Recognition of a chorismate mutase domain by a helical minibinder

The target is a chorismate mutase domain-containing protein, with this sequence: MTTPNNTARTTPTTTVTAAPDSGAHTPEAAEVIRDARHRIDDLDGRIIGLIQERMAVSAVIQRERTAAGGPRLNLSREMEVLAHYSDQLGRSGTALAMTLLELSRGRV

Its binding site is a helical surface flanked by loops. The binder is an 84-residue miniprotein that starts from this sequence: SKSPKEAKREELTRDFKAYAVRQLRRTKQAKTPEVRKAIREIKKAKVLKEAVKTMIDALEWIVERDPKAQDLLESAKDFRKEYV

Co-folded model of the target and the binder:
Amino acid sequence: MTTPNNTARTTPTTTVTAAPDSGAHTPEAAEVIRDARHRIDDLDGRIIGLIQERMAVSAVIQRERTAAGGPRLNLSREMEVLAHYSDQLGRSGTALAMTLLELSRGRV
Amino acid sequence: SKSPKEAKREELTRDFKAYAVRQLRRTKQAKTPEVRKAIREIKKAKVLKEAVKTMIDALEWIVERDPKAQDLLESAKDFRKEYV
């Protein structure tokens, strides 16, 4: 009956030099969660940058359509975007795509 | 389950209904009885043709009150011509 004491031998606290603020139950779990949160923050920054780039590219398209006298909105194209996102991300992808399209249109 | 083509058509219909409802809710007329009714009808539509017709009818009513909706109306008519 020595398994309950194994946590003392594997004390995760002995390797932690800086104790991050975490709700984890062990120092090893706390480090994993902290590292994952940093990766998520980095991913979010990159996602935001890609969205802003998409908005800039969409603005170019919109200017070219306006200069050519065409409609500022192409629903068929927007439905293709929705389908692309929903194929990869499901129903939440549809909602995400709609938000991206709205961000790109700005003051419509 | 359904064939791949039927599943794709159903997905298109579902996506269009979500799109149409969201666009109508963003109009200045969203709280009027006319637009609220259109939203309910789009949600109930079972086929793409019904949802597209209801959206276009609502947009024609809206454009008379807000010309900014003209681009959406025109694009919906083009979509109808291509997909319906």

On the target, the hydrophobic residues L73, L75, M79, L82 and M98 lie among charged ones, including R72, E78, R91, E102, R105 and R107. The binder faces them with helices 1 and 4, and each trial mutates the best design so far. Nothing here is measured in a laboratory: the structures and the effects of the mutations are all computed.

The first trial changes F to Y at position 16, in helix 1. The variant is predicted to engage the target less strongly than the starting design does. Phenylalanine lies against target L75 and M79, whereas tyrosine keeps only M79, and binder D15 loses its hydrogen bond to target T94. The added hydroxyl probably sits poorly among these nonpolar side chains, and F16 stays.

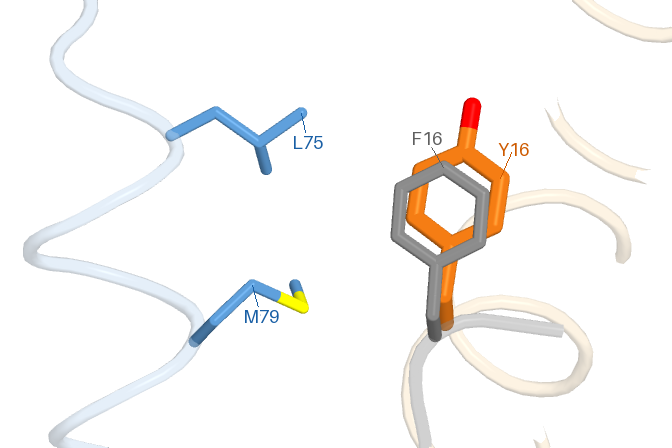
F to Y at position 16, with the old side chain in gray, the new one in orange and target L75 and M79 in blue. Dashes in these pictures mark polar contacts in a single prediction; the text goes by what most predictions agree on, which may be fewer bonds.

With R to I at position 14 and A to T at position 76, predicted binding improves. In helix 1, isoleucine removes a positive charge from beside target R91 and makes no steady contact itself. In helix 4, threonine rests against target L75, which alanine only grazes. Relief of repulsion or closer packing could account for the gain, and both mutations are carried forward.

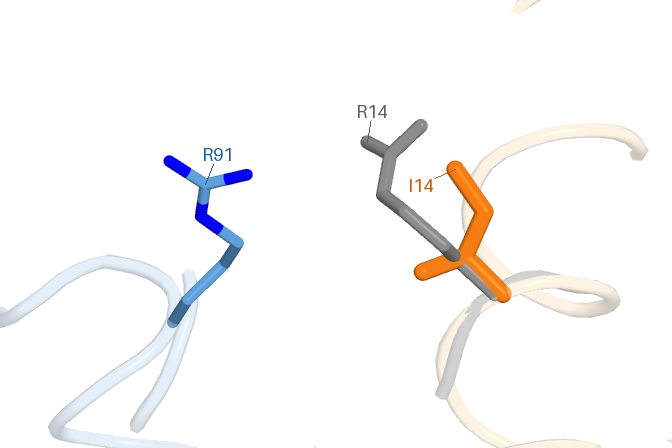
R to I at position 14, beside target R91.

The variant with S to A at position 75 and Y to Q at position 83, both in helix 4, shows better predicted binding. Alanine keeps serine's contact with target L73 and may suit that nonpolar neighbor better. Glutamine forms a hydrogen bond to target S76, where tyrosine simply makes contact. Binder F16 eases away from target L75. The contributions cannot be separated, and both mutations are kept.

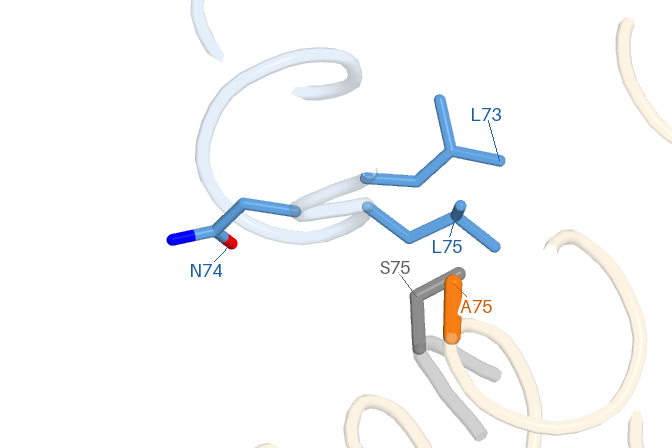
S to A at position 75, with target L73, N74 and L75.

For the reversion of T to A at position 76, the computed strength of binding persists. Alanine largely gives up target L75, but binder A75 now reaches it, perhaps in compensation. This hints that the earlier gain owes more to position 14, although the background has since changed. T76 stays.

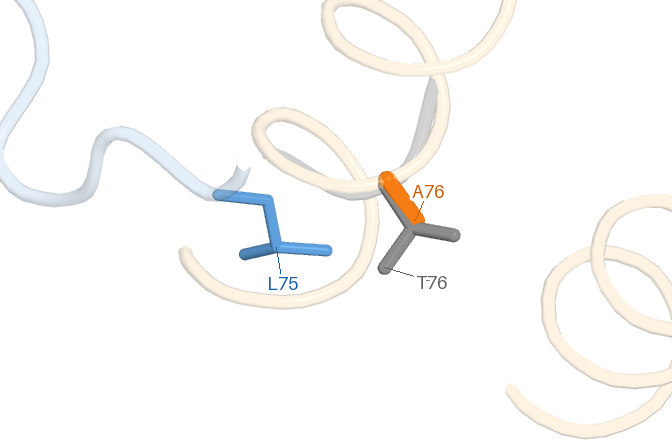
T to A at position 76, beside target L75.

Engineered into the best design so far, D to A at position 15 and A to G at position 69 are predicted to loosen binding. Binder D15 lies against target L82 and forms a salt bridge with target R91, while alanine only skims the surface. Position 69, in helix 4, loses a faint contact with target V108. The missing aspartate is a plausible cause, though glycine may also destabilize its helix. Neither is kept.

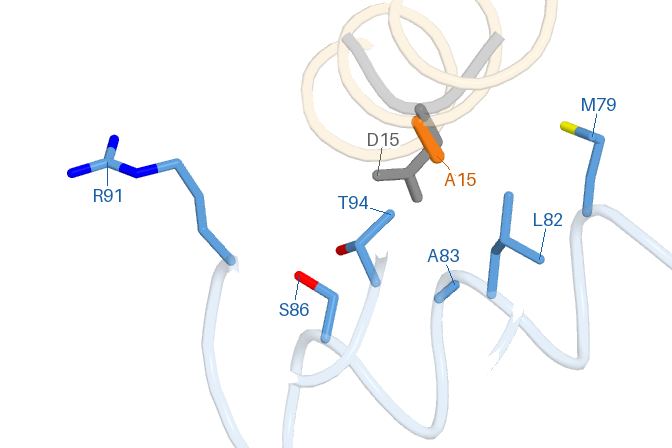
D to A at position 15, with target L82, S86, R91 and T94.

Under A to M at position 18, the modelled interface becomes neither stronger nor weaker. Methionine extends from helix 1 to target T94 and M98, which alanine scarcely reaches. The added contact brings no evident benefit, so A18 remains.

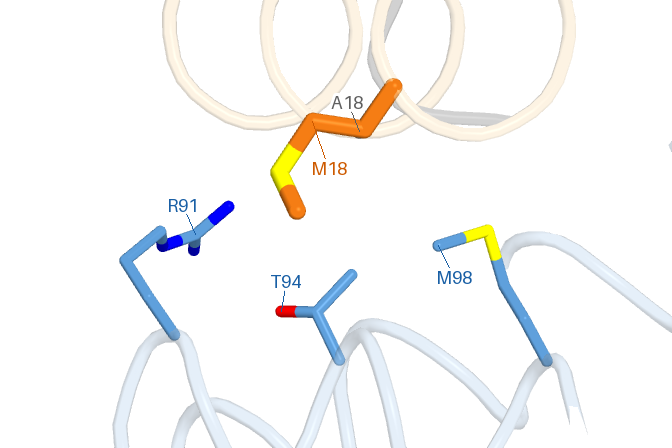
A to M at position 18, with target R91, T94 and M98.

The variant with F to W at position 16 and E to Q at position 82 is predicted to engage the target less strongly than the best design so far. Glutamine, in helix 4, preserves the hydrogen bond to target S76. Tryptophan presses more closely on target M79, while binder D15 loses contact with target L82. Together with the tyrosine result, this suggests little room for a larger ring at position 16. Both mutations are dropped.

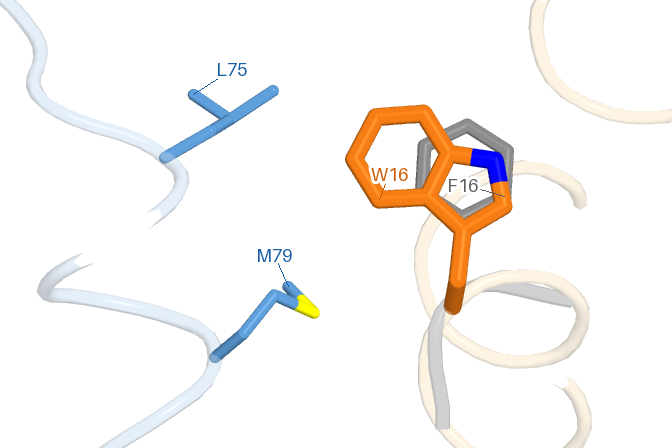
F to W at position 16, with target L75 and M79.

If D to P at position 71 is introduced, binding is expected to be essentially untouched. Proline stays against target R72 but cannot form aspartate's salt bridge with it. That helix 4 charge pair therefore seems to contribute little, and D71 is retained.

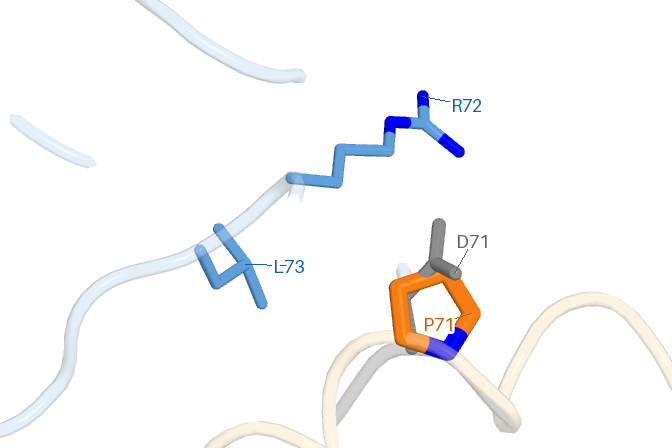
D to P at position 71, with target R72 and L73.

The variant with A to I at position 75 and F to D at position 79 shows far poorer predicted binding and is discarded. The binder can no longer be placed reliably, so its new contacts are unknown. Beforehand, binder A75 meets target L73, and binder F79 covers target L75, S76 and M79. Burying a carboxylate on that largely nonpolar patch would be costly, and isoleucine may add crowding.

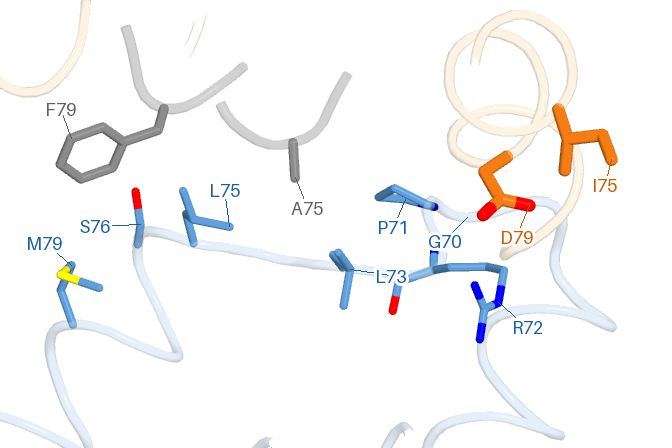
F to D at position 79 and A to I at position 75, laid onto the earlier design's pose, with target L73, L75, S76 and M79.

For R to Q at position 26, in helix 1, the predicted strength of binding grows. A salt bridge to target E102 becomes a hydrogen bond, and glutamine also lies against target R107. Elsewhere, binder I14 gains contact with target R91, while binder Q23 loses hydrogen bonds to target E102 and R105. A neutral amide may suit a spot where an acid has arginines close by. Q26 is carried forward.

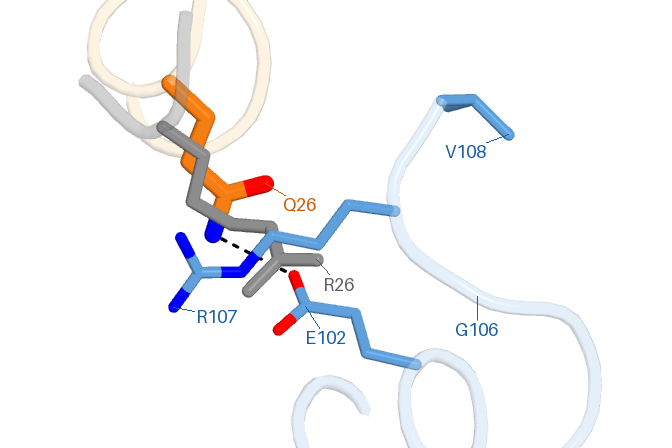
R to Q at position 26, with target E102 and R107.

Built into the best design so far, R to H at position 22 and Q to W at position 26 loosen modelled binding. Binder R22, in helix 1, lies along target M98, forms hydrogen bonds to target T99 and the backbone of A95, and makes a salt bridge with target E102. Histidine retains only M98 and E102, the latter now through a hydrogen bond. Tryptophan keeps target R107 but loses E102. Either loss of polar contact could matter, and neither mutation is kept.

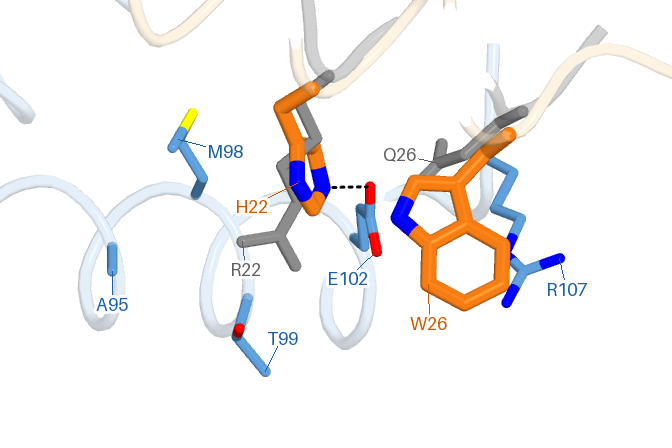
R to H at position 22 and Q to W at position 26, with target A95, M98, T99, E102 and R107.

Under R to S at position 22 and L to W at position 72, the predicted interface becomes far weaker. Serine touches target M98 but makes none of arginine's polar contacts. In helix 4, tryptophan keeps leucine's contacts with target L73 and V108 and adds R105. Binder E11 and I14 also disengage from target R91. Losing arginine is the likelier cause, though the added bulk may contribute, and the pair is rejected.

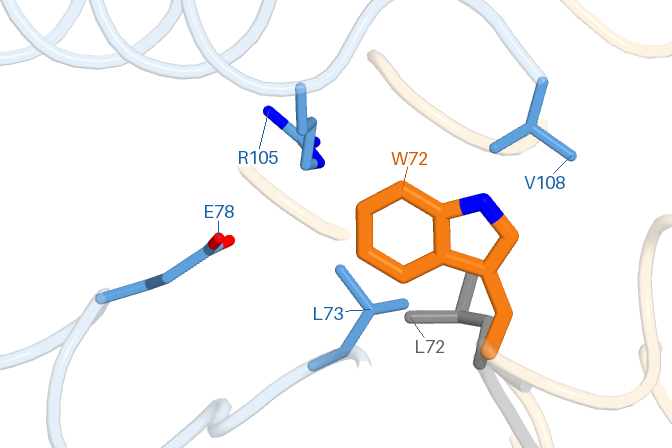
L to W at position 72, with target L73, E78, R105 and V108.

The variant with I to Q at position 14 and Y to W at position 19 is computed to engage the target less strongly than the best design so far. Binder Y19, in helix 1, nestles among target L75, M79, L82 and M98 and forms hydrogen bonds to target E78 and R105. Tryptophan loses those bonds and the L82 contact, while glutamine only brushes target R91. Tyrosine's hydroxyl probably matters, though this trial does not isolate it. I14 and Y19 stay.

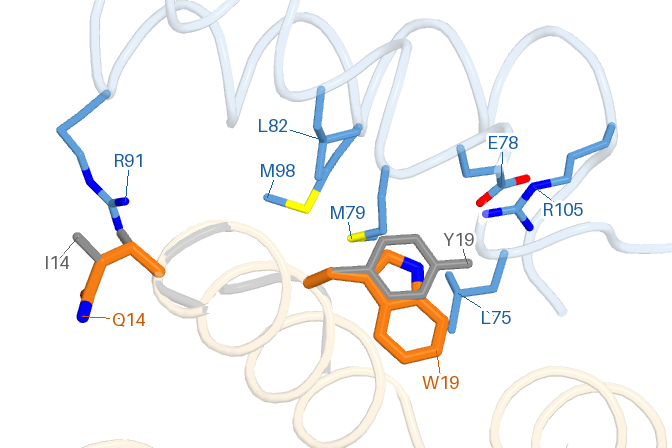
Y to W at position 19 and I to Q at position 14, with target L75, E78, M79, L82, R91, M98 and R105.

If R to N at position 22 and L to F at position 72 are introduced, binding is expected to be compromised. Asparagine reaches target M98 and E102 but lacks the salt bridge and the bonds to target A95 and T99. Phenylalanine keeps target L73 and exchanges V108 for R105. The shorter, neutral side chain at position 22 is a plausible cause, and both mutations are set aside.

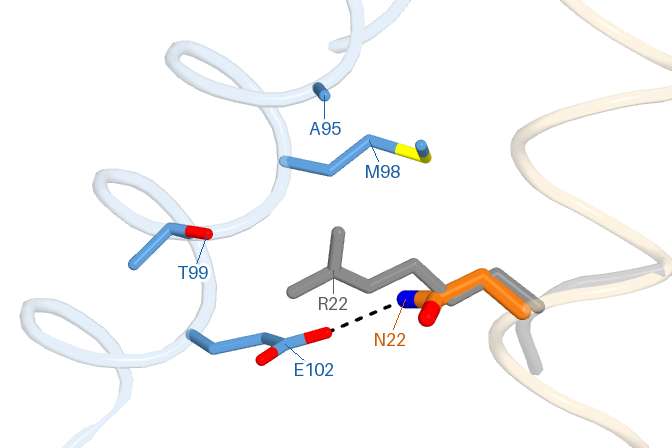
R to N at position 22, with target A95, M98, T99 and E102.

The variant with L to I at position 12 and F to Y at position 79 shows essentially unchanged predicted binding. Isoleucine, in helix 1, loses leucine's contact with target M79, while tyrosine covers target L75, S76 and M79 as phenylalanine does. Position 79 apparently tolerates a hydroxyl when the ring is preserved. Neither mutation is adopted.

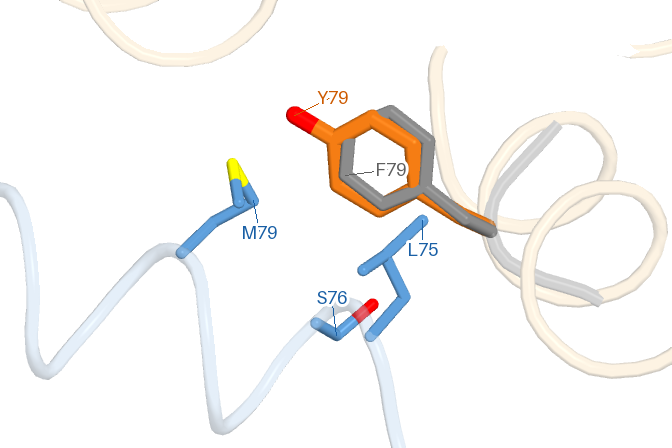
F to Y at position 79, with target L75, S76 and M79.

For E to Q at position 11 and R to D at position 22, the computed strength of binding shrinks sharply. Glutamine, in helix 1, gives up a salt bridge to target R91, and binder D15 loses its own. Aspartate still touches target M98 but replaces arginine's polar network with a negative charge near target E102. That repulsion probably compounds the lost bonds, and the pair is discarded.

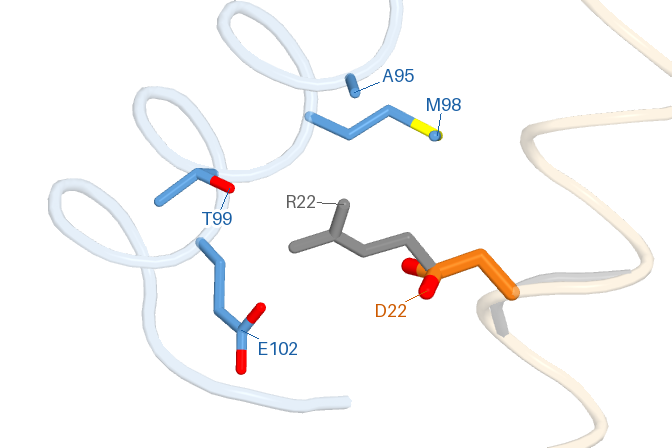
R to D at position 22, with target A95, M98, T99 and E102.

Engineered into the best design so far, D to N at position 15 and K to G at position 68 are predicted to preserve binding. Asparagine stays against target L82 and trades the salt bridge with target R91 for hydrogen bonds to target S86 and T94. Position 68, in helix 4, hardly meets the target either way. Polar contact may thus matter more than charge at position 15. The design is left as it is.

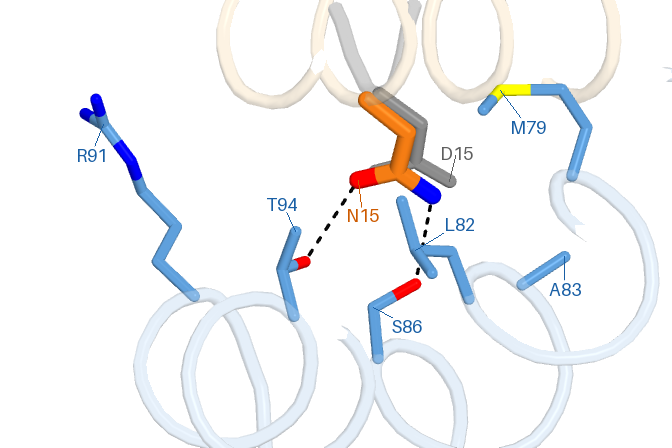
D to N at position 15, with target L82, S86, R91 and T94.

Under Q to E at position 26 and D to W at position 71, the modelled interface becomes weaker. Glutamate keeps contact with target R107 but sets a like charge beside target E102 in place of a hydrogen bond. Tryptophan retains target R72 and adds V108. Since position 71 tolerates proline, repulsion is the simpler explanation, although bulk cannot be excluded. Neither is kept.

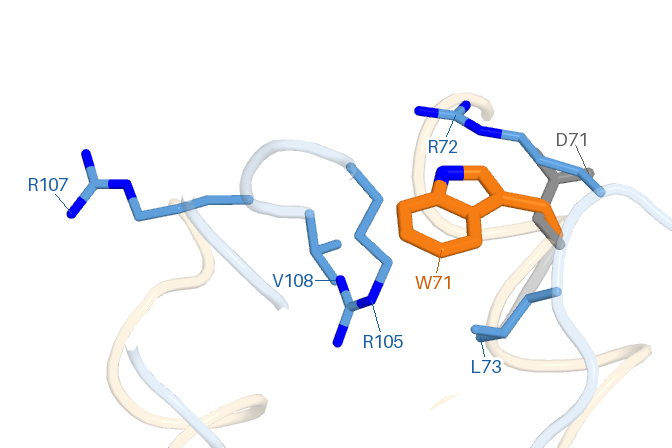
D to W at position 71, with target R72 and V108.

The variant with E to R at position 11 is predicted to engage the target about as strongly as the best design so far. A salt bridge to target R91 gives way to one with target D87, and binder I14 loses its R91 contact. This edge of the site seems to offer a partner for either charge, and E11 stays.

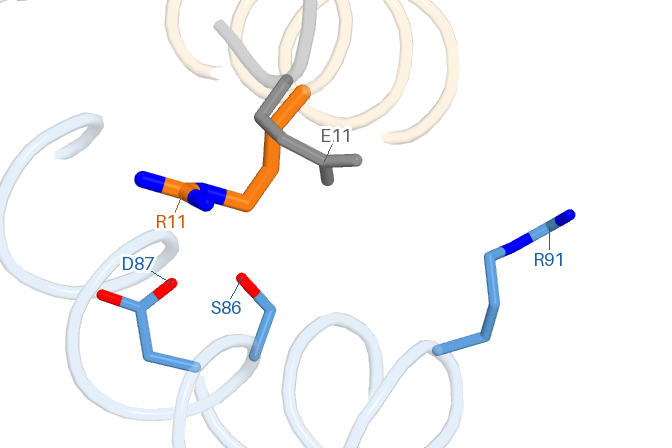
E to R at position 11, with target S86, D87 and R91.

The best design overall carries R to I at position 14, R to Q at position 26, S to A at position 75, A to T at position 76 and Y to Q at position 83. Its interface is modelled with confidence, and its predicted binding is far better than that of the start. Its sequence is: SKSPKEAKREELTIDFKAYAVRQLRQTKQAKTPEVRKAIREIKKAKVLKEAVKTMIDALEWIVERDPKAQDLLEATKDFRKEQV

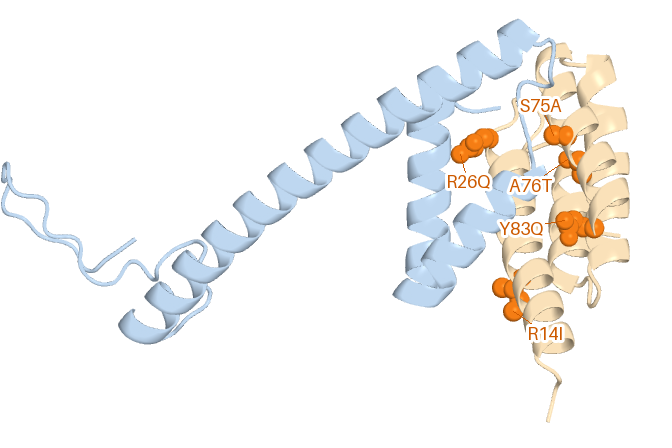
The whole final complex, with the target in pale blue, the binder in pale orange and the side chains that differ from the start as orange spheres.

The predictions favor a binder that covers the target's hydrophobic residues with fitted aromatic rings: phenylalanine at position 16, tyrosine at 19, and either at 79. Binder L72, A75 and T76 extend this cover over target L73 and L75, with alanine serving as well at 76. Around it, the predictions favor arginine at binder position 22 to reach target A95, T99 and E102, neutral glutamine at 26, and aspartate or asparagine at 15. Several of these preferences rest on paired mutations and remain inferences. Binder positions 11, 18 and 71 allow some variation. The features to avoid appear to be a larger ring at 16 or 19, a shorter side chain at 22, a carboxylate at 79, and like charges facing each other, whether arginine at 14 beside target R91 or an acid at 22 or 26 beside target E102.